Minibinder variants against CcmA

The binder covered two strands of the target and the short loop joining them, a surface where exposed backbone ran alongside both hydrophobic and charged side chains. The target was CcmA from Cyclobacteriaceae, annotated as an integral membrane protein involved in cell shape determination. Nothing was measured experimentally; all structures and binding effects were computational predictions.

Target sequence: MWTKETKIQAEMEMANSTSVFAPGLTIKGDIEAVSDIRIEGDVCGDVSTPKKVIIGISGNVEGDIKASEICVMGKVLGDVIVEGLARFTAEAKMRGKVYSEKIEIESGADMEVMVAKYKTYLNLEKENQTALHKSNPLINERLFDQPMAKMGE

Starting binder, 93 residues: GDSEERRERETELEFLEDDILVVTIPKKLEVKLKVKGDTVTLKILGPGDLYVVIKIEEASDVEVSRDENGNLVIRMKVTGNFFIYLEPVGAEQ

Structure prediction before any mutation:
């Protein structure tokens, strides 16, 4: 129930340039948006956007976050995967892995993380996708090179 | 104003090309740097008598300088992972 209603709400908020999840809102399920996302409530699930995520001081996410940038002022338990900047303010509490290209940490942030560069995360995904597509070359050869019709030999 | 003051209390880590990591620490922050073998450890004193510890594995070519604003700049080549965690002052036992 919550997962379906959560996705519908997130899609409707995409039309407003920033999707805001208010304090007191609890979401059990994944959030996928194309806009900036600001979370001031509780989320138990993964969060994904090609844009920016802000975890407000009252926000709490248990799950993985994928975005272009993130600012964590609240709590995250899980992995943060961002293309560029990951910022952690003095009020932040972060546990998990951080994949990013740039990290800013304000003194006071409560962190226990392992960090790797975003390129490392992309290489792992590329190797997985390449292995799947590499094992299926016949699809491309069938579409492009149909031997009996082309060769006539 | 406030954003400039916050940046004067923010430690920055940036990955550049060729596995270069640059750590920039505001001049106002007290930092201890230890290089042992291929491990670099930074302990940055924060509020509440807590160190922000940055431990970097498989580091080499460590260079320390200051930028035009007086910030401490540590540049190194890193092929391993690194960790960020808090450590209370006096817990180094």
């Amino acid at each position: 129930m919550w997962t379906k209603e959560t996705k519908i709400q997130a899609e409707m908020e995409m039309a407003n340039s920033t999707s805001v999840f208010a304090p007191g809102l609890t979401i059990k399920g994944d959030i996928e948006a194309v806009s900036d996302i600001r979370i001031e409530g509780d989320v138990c699930g993964d969060v994904s956007t090609p844009k920016k995520v802000i975890i407000g001081i009252s926000g709490n996410v248990e799950g993985d976050i994928k975005a272009s940038e993130i600012c964590v002022m609240g709590k995250v338990l899980g992995d943060v995967i961002v293309e560029g900047l990951a910022r952690f303010t003095a009020e932040a509490k972060m546990r998990g892995k951080v994949y990013s290209e740039k990290i800013e940490i304000e003194s006071g942030a409560d962190m226990e993380v392992m960090v790797a560069k975003y390129k490392t995360y992309l290489n792992l995904e590329k190797e997985n996708q390449t292995a799947l597509h590499k094992s299926n070359p016949l699809i491309n050869e069938r579409l492009f090179d149909q031997p009996m019709a082309k060769m006539g030999e | 104003g406030d954003s400039e003051e916050r940046r004067e209390r923010e430690t920055e880590l940036e990955f550049l090309e060729d596995d270069i990591l640059v750590v920039t620490i505001p001049k106002k922050l007290e930092v201890k740097l230890k290089v042992k073998g291929d491990t670099v450890t930074l302990k940055i004193l924060g509020p509440g008598d807590l160190y922000v510890v940055i431990k970097i594995e498989e580091a080499s070519d460590v260079e320390v300088s200051r930028d035009e604003n007086g910030n401490l700049v540590i540049r190194m080549k890193v092929t391993g992972n690194f960790f960020i965690y808090l450590e209370p002052v006096g817990a180094e036992q």

At the start, binder strand 1 formed backbone hydrogen bonds with target E101, I103 and I105, while binder strand 8 paired with target V113 and V115. Below, residues numbered 86 or lower belong to the binder, and those from R87 upward belong to the target. Each design was made from the running best and compared with it.

1. E14H/F83I appeared detrimental to predicted binding. E14 in strand 1 had rested against target K102, and F83 in strand 8 against target M114. The variant could not be placed reliably, so its contacts were unknown. Removing a negative charge beside a lysine, or a broad ring beside a methionine, could each have contributed. The starting design remained the running best.

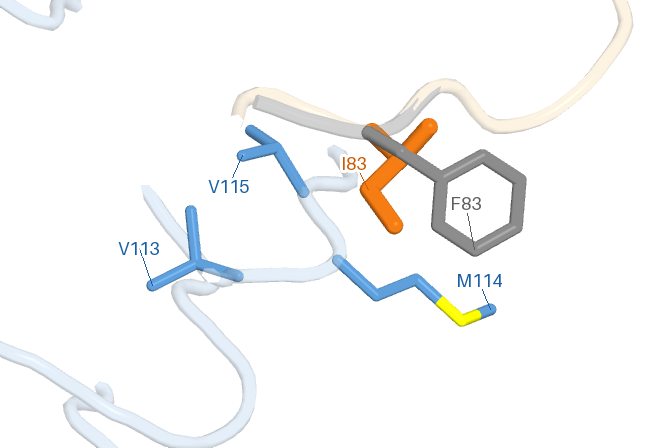
F83I beside target V113, M114 and V115, with the old side chain in gray, the new one in orange and target residues in blue. Dashes in these pictures mark polar contacts in a single prediction; the text follows the consensus of the predictions, so the two can differ.

2. With G46Q/F82I adopted, the target was predicted to be held far more tightly. G46 in strand 4 had only grazed target S107, whereas glutamine reached the loop and hydrogen-bonded to the backbone of G108. In strand 8, I82 kept the backbone bond and packing with V115 but gave up the contact F82 had made with I103. The L13–I103 and P47–S107 contacts also went, as did a hydrogen bond from R9 to S107. Both the new loop contact and isoleucine's preference for strands may have helped, but their effects were not separated. This design became the running best.

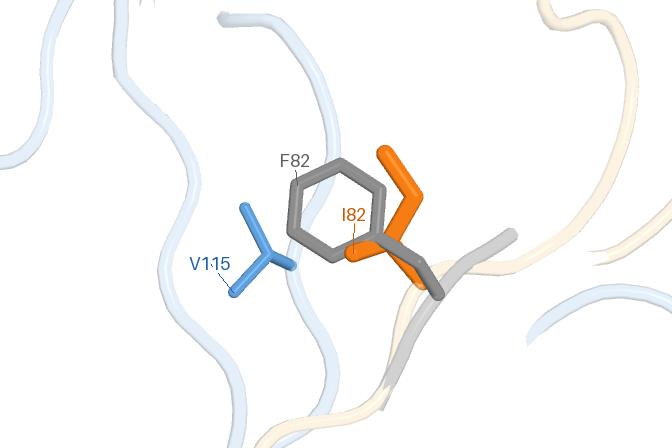
F82I beside target V115, with the old binder laid onto the new pose.

3. The binder was altered by Y85M, and its modelled grip loosened. Y85 in strand 8 had lain against target E112, while methionine only brushed M111 and E112. The flat ring probably covered the glutamate side chain better than a narrow, flexible replacement could. Y85 was kept.

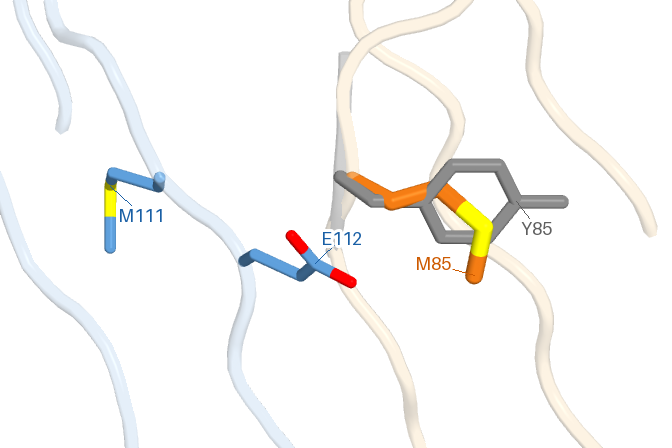
Y85M near target M111 and E112.

4. E14K appeared harmful to computed binding. Lysine still lay against target K102, as glutamate had, but now put one positive charge beside another. Binder R7 also came close to the similarly charged target R87. Repulsion was a plausible cause, and the mutation was dropped.

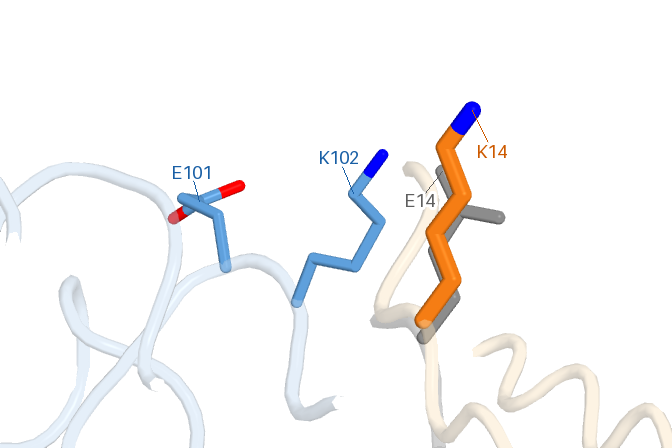
E14K beside target E101 and K102.

5. With E10T in place, a tighter hold on the target was expected. E10 in strand 1 had formed a salt bridge with target R87 and touched I105 and E106, but its charge sat close to those of E104 and E106. Threonine simply rested against E104. A neutral, strand-friendly residue probably relieved enough repulsion to outweigh the lost salt bridge. E10T joined G46Q/F82I in the running best.

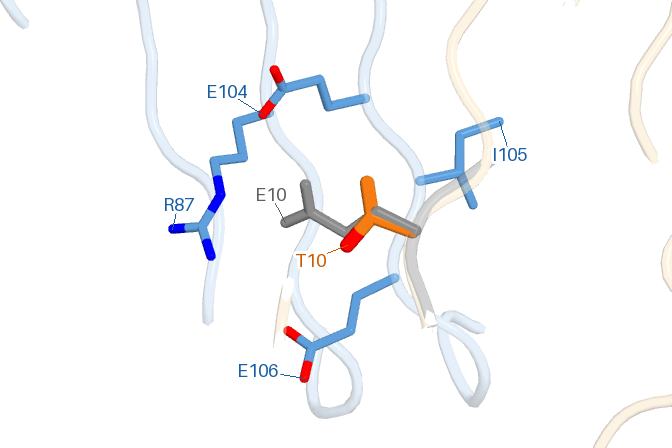
E10T among target R87, E104, I105 and E106.

6. L13H/F15M loosened the binder's predicted grip greatly. Both positions lay in strand 1, where L13 had paired with the backbone of target I103 and F15 with that of E101. The F15 ring had also spanned E101, V115, A116 and K117. No dependable pose emerged for the variant. A more polar residue near I103, the loss of the ring, or both may have undermined the pairing. Neither mutation was kept.

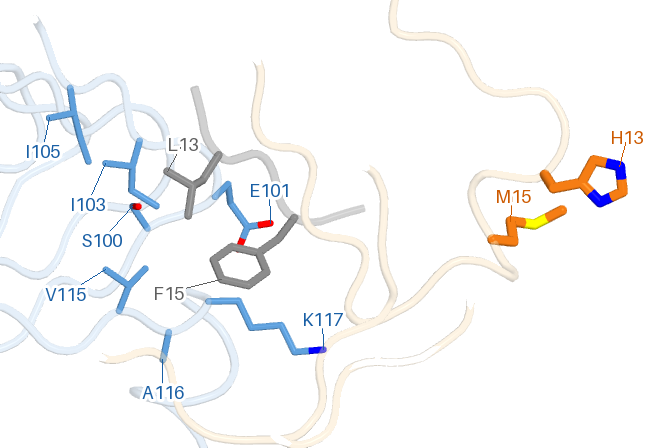
L13H/F15M laid onto the earlier design's pose, near target E101, I103, I105 and V115 to K117.

7. E12D/I84K appeared highly detrimental to modelled binding. In strand 1, the shorter aspartate lost the packing and salt bridge with target K102 while staying near the negative E104. In strand 8, I84 had nestled among I105, V113 and V115 and paired with the V113 backbone, but lysine merely skimmed E127. The binder shifted, bringing V52 against I105 and M111 and pairing V53 with M111, while the R9–E106 salt bridge and the I82–V115 contacts disappeared. A charge in a hydrophobic patch was a likely cause, although I84K was not tested alone. The running best stood.

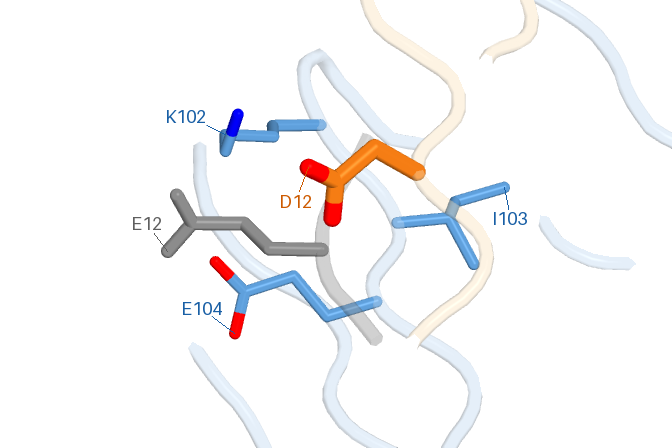
E12D beside target K102, I103 and E104.

8. With E12R/F83Y, the target was predicted to be held about as tightly as before. Arginine traded the packing and salt bridge with target K102 for contact with E104, and tyrosine lay on M114 as phenylalanine had. Position 12 faced target residues of opposite charge, so either charge there may have brought both attraction and repulsion. The pair was not carried forward.

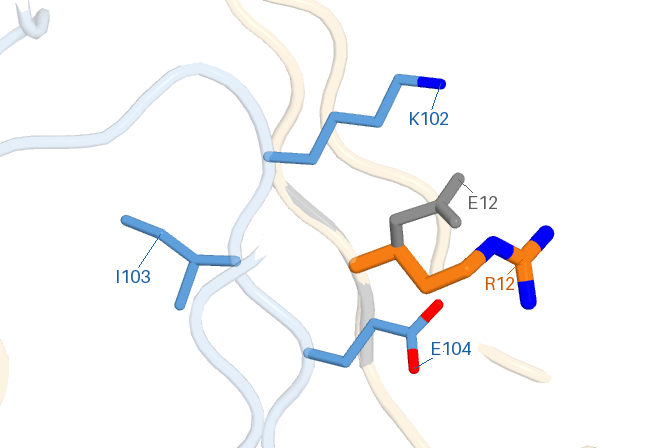
E12R beside target K102, I103 and E104.

9. The binder was changed by F15V/D19L, and its computed grip became much weaker. F15 had reached from target E101 across to V115, A116 and K117, and D19, in a loop, had formed a salt bridge with K117. The variant's position on the target was uncertain. Valine's shorter reach and leucine's lack of charge may together have left K117 without its partners. Both mutations were discarded.

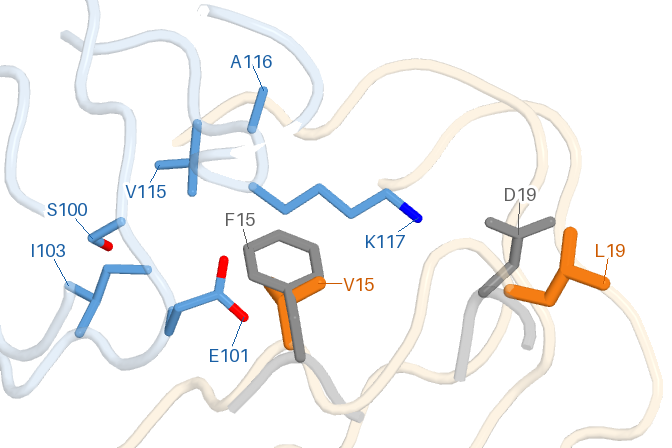
F15V/D19L laid onto the earlier design's pose, near target E101, V115, A116 and K117.

10. Q46P appeared unfavorable for predicted binding. In the running best, Q46 lay against the target loop and hydrogen-bonded to S107 and the backbones of G108 and A109. Proline, which cannot donate a hydrogen bond, kept only a contact with S107. R9 regained a hydrogen bond to S107, apparently too little to compensate. Q46 stayed.

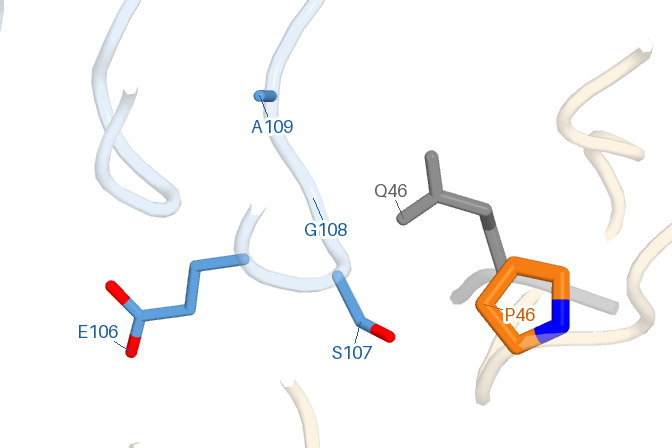
Q46P beside target E106, S107, G108 and A109.

11. With F15R adopted, a weaker hold on the target was expected. Arginine preserved the backbone bond to target E101 and still touched E101 and K117, but no longer covered V115 and A116. Although I84 picked up a contact with M111, the result suggested that position 15 needed a broad hydrophobic face. F15 was retained.

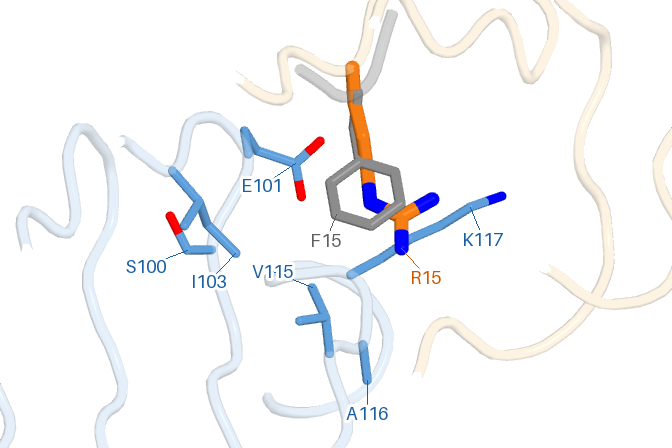
F15R among target E101, V115, A116 and K117.

12. E12V/L13E sharply loosened the binder's modelled grip. E12 had formed a salt bridge with target K102, and L13 had paired with the I103 backbone. No trustworthy arrangement was found for the variant. Valine could not keep the salt bridge, and glutamate would have brought a charge beside the hydrophobic I103, but the share of each was unknown. The running best was unchanged.

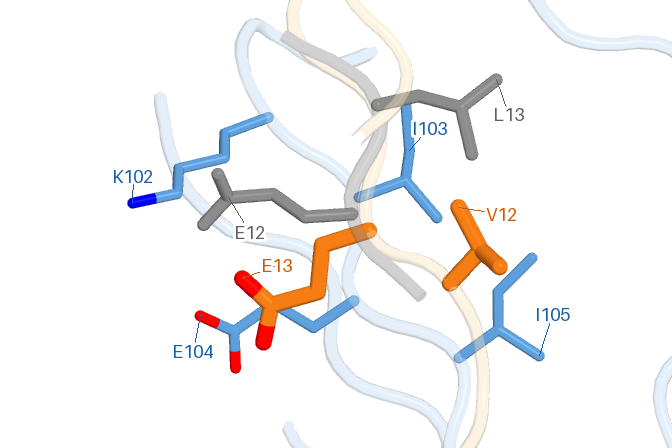
E12V/L13E laid onto the earlier design's pose, along target K102 to I105.

13. D2L/E12I appeared beneficial to computed binding. D2, in a loop near the N terminus, had made no lasting contact, whereas leucine settled against target R87 and E104. I12 gave up the salt bridge with K102 but lay against both K102 and E104, without glutamate's repulsion from the latter. Both new residues probably gained by covering the hydrocarbon parts of these charged side chains, though neither was tested alone. This design became the running best.

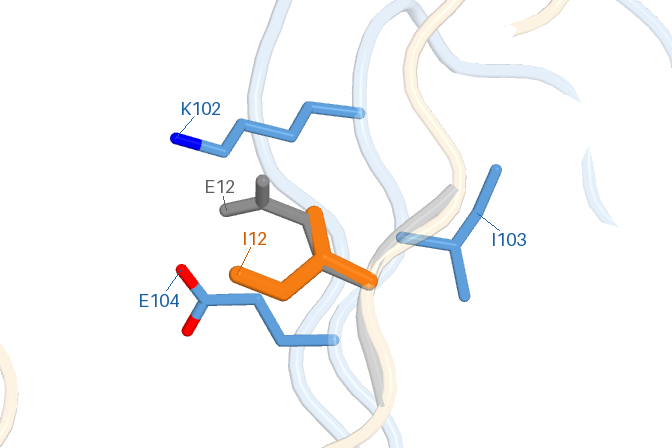
E12I beside target K102, I103 and E104.

14. With T11I/I82H, the target was predicted to be held far more weakly. T11 had paired with the backbone of target I105, and I82 had both paired with and leaned against V115. The variant could not be positioned with confidence. Both pairing strands changed at once, so a poor fit of the polar histidine against V115 was only one possible explanation. Neither mutation was kept.

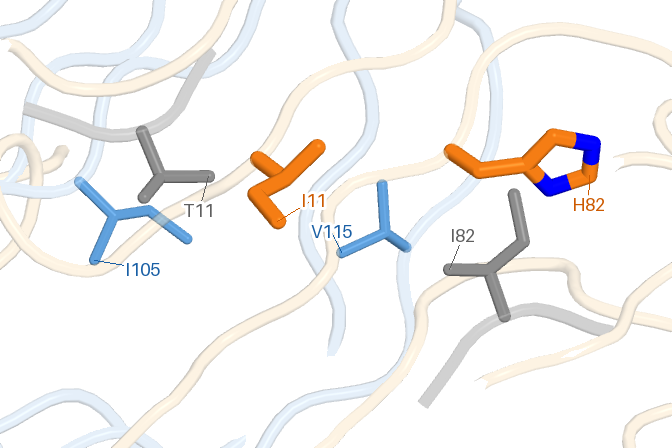
T11I/I82H laid onto the earlier design's pose, near target I105 and V115.

15. The binder was altered by I82V, and its predicted grip loosened greatly. Valine kept neither the backbone bond nor the packing with target V115, the binder moved, and Q46 no longer rested on G108. Valine is also β-branched but has one carbon fewer, so isoleucine's extra reach may have been needed to seat strand 8. I82 stayed.

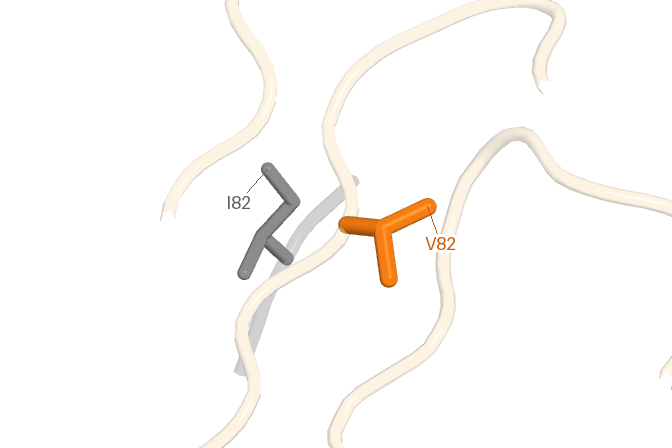
I82V, with the old binder laid onto the new pose and no target residue close enough to draw.

16. R9Y/I82L appeared strongly detrimental to modelled binding. In helix 1, tyrosine kept the backbone bond to target S107 and lay against that residue, but lost arginine's salt bridge with E106. L82 made the same contacts with V115 as I82 had. Elsewhere, L2 came away from R87 and E104, and T10 from I105. The missing salt bridge may have unsettled the binder's N-terminal end, although leucine's different shape could also have mattered. The running best stood.

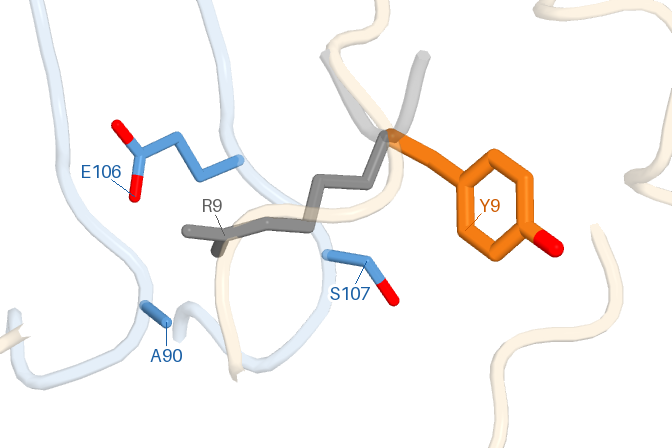
R9Y near target A90, E106 and S107.

17. With I12W in place, a much weaker hold on the target was expected. Tryptophan touched target K102 and E104 as isoleucine had, so its own contacts did not explain the result. However, L2 lost its packing against R87 and E104, as did Q46 against G108, suggesting that the bulky ring disturbed the wider fit. I12 was retained.

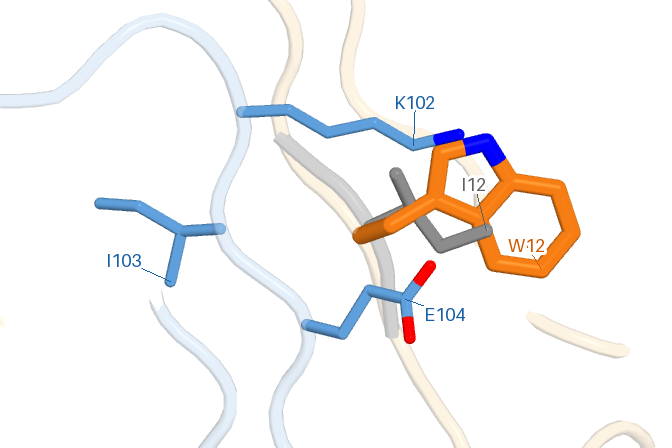
I12W beside target K102, I103 and E104.

The best overall was design 13, carrying D2L/E10T/E12I/G46Q/F82I. Its predicted binding was far better than that of the start, and its interface was modelled with confidence.

Final binder: GLSEERRERTTILEFLEDDILVVTIPKKLEVKLKVKGDTVTLKILQPGDLYVVIKIEEASDVEVSRDENGNLVIRMKVTGNIFIYLEPVGAEQ

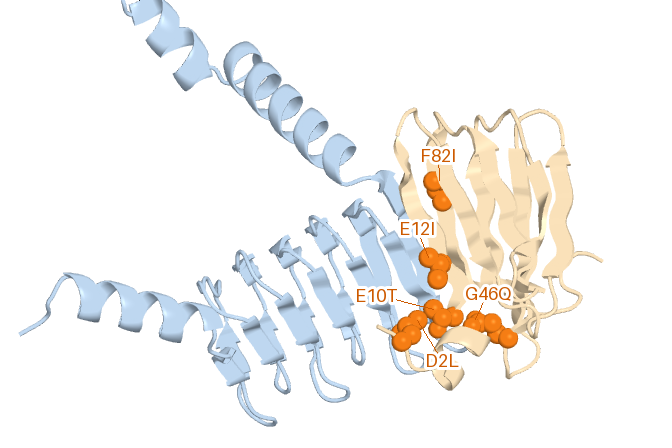
The whole final complex, with the target in pale blue, the binder in pale orange and the side chains that differ from the start as orange spheres.

The predictions favored a binder that paired with both target strands, through the backbones of T11, L13 and F15 on one side and I82 and I84 on the other. Hydrophobic side chains supported this pairing: an aromatic ring at 15 over target V115 and A116, isoleucine at 82 against V115, and, on evidence from paired mutations only, leucine at 13 and isoleucine at 84. Tyrosine was preferred to methionine at 85, and either phenylalanine or tyrosine seemed acceptable at 83.

Around this core, the predictions favored uncharged residues of modest size at 2, 10 and 12, near target E104, and a hydrogen-bonding glutamine at 46 for the loop around target G108. The best design also kept complementary charges, with R6 and R9 at target E106, E14 beside K102 and D19 at K117. The predictions argued against glutamate at 10, tryptophan at 12, a positive charge at 14 or 15, proline at 46 and valine at 82, and less directly against a charge at 13 or 84.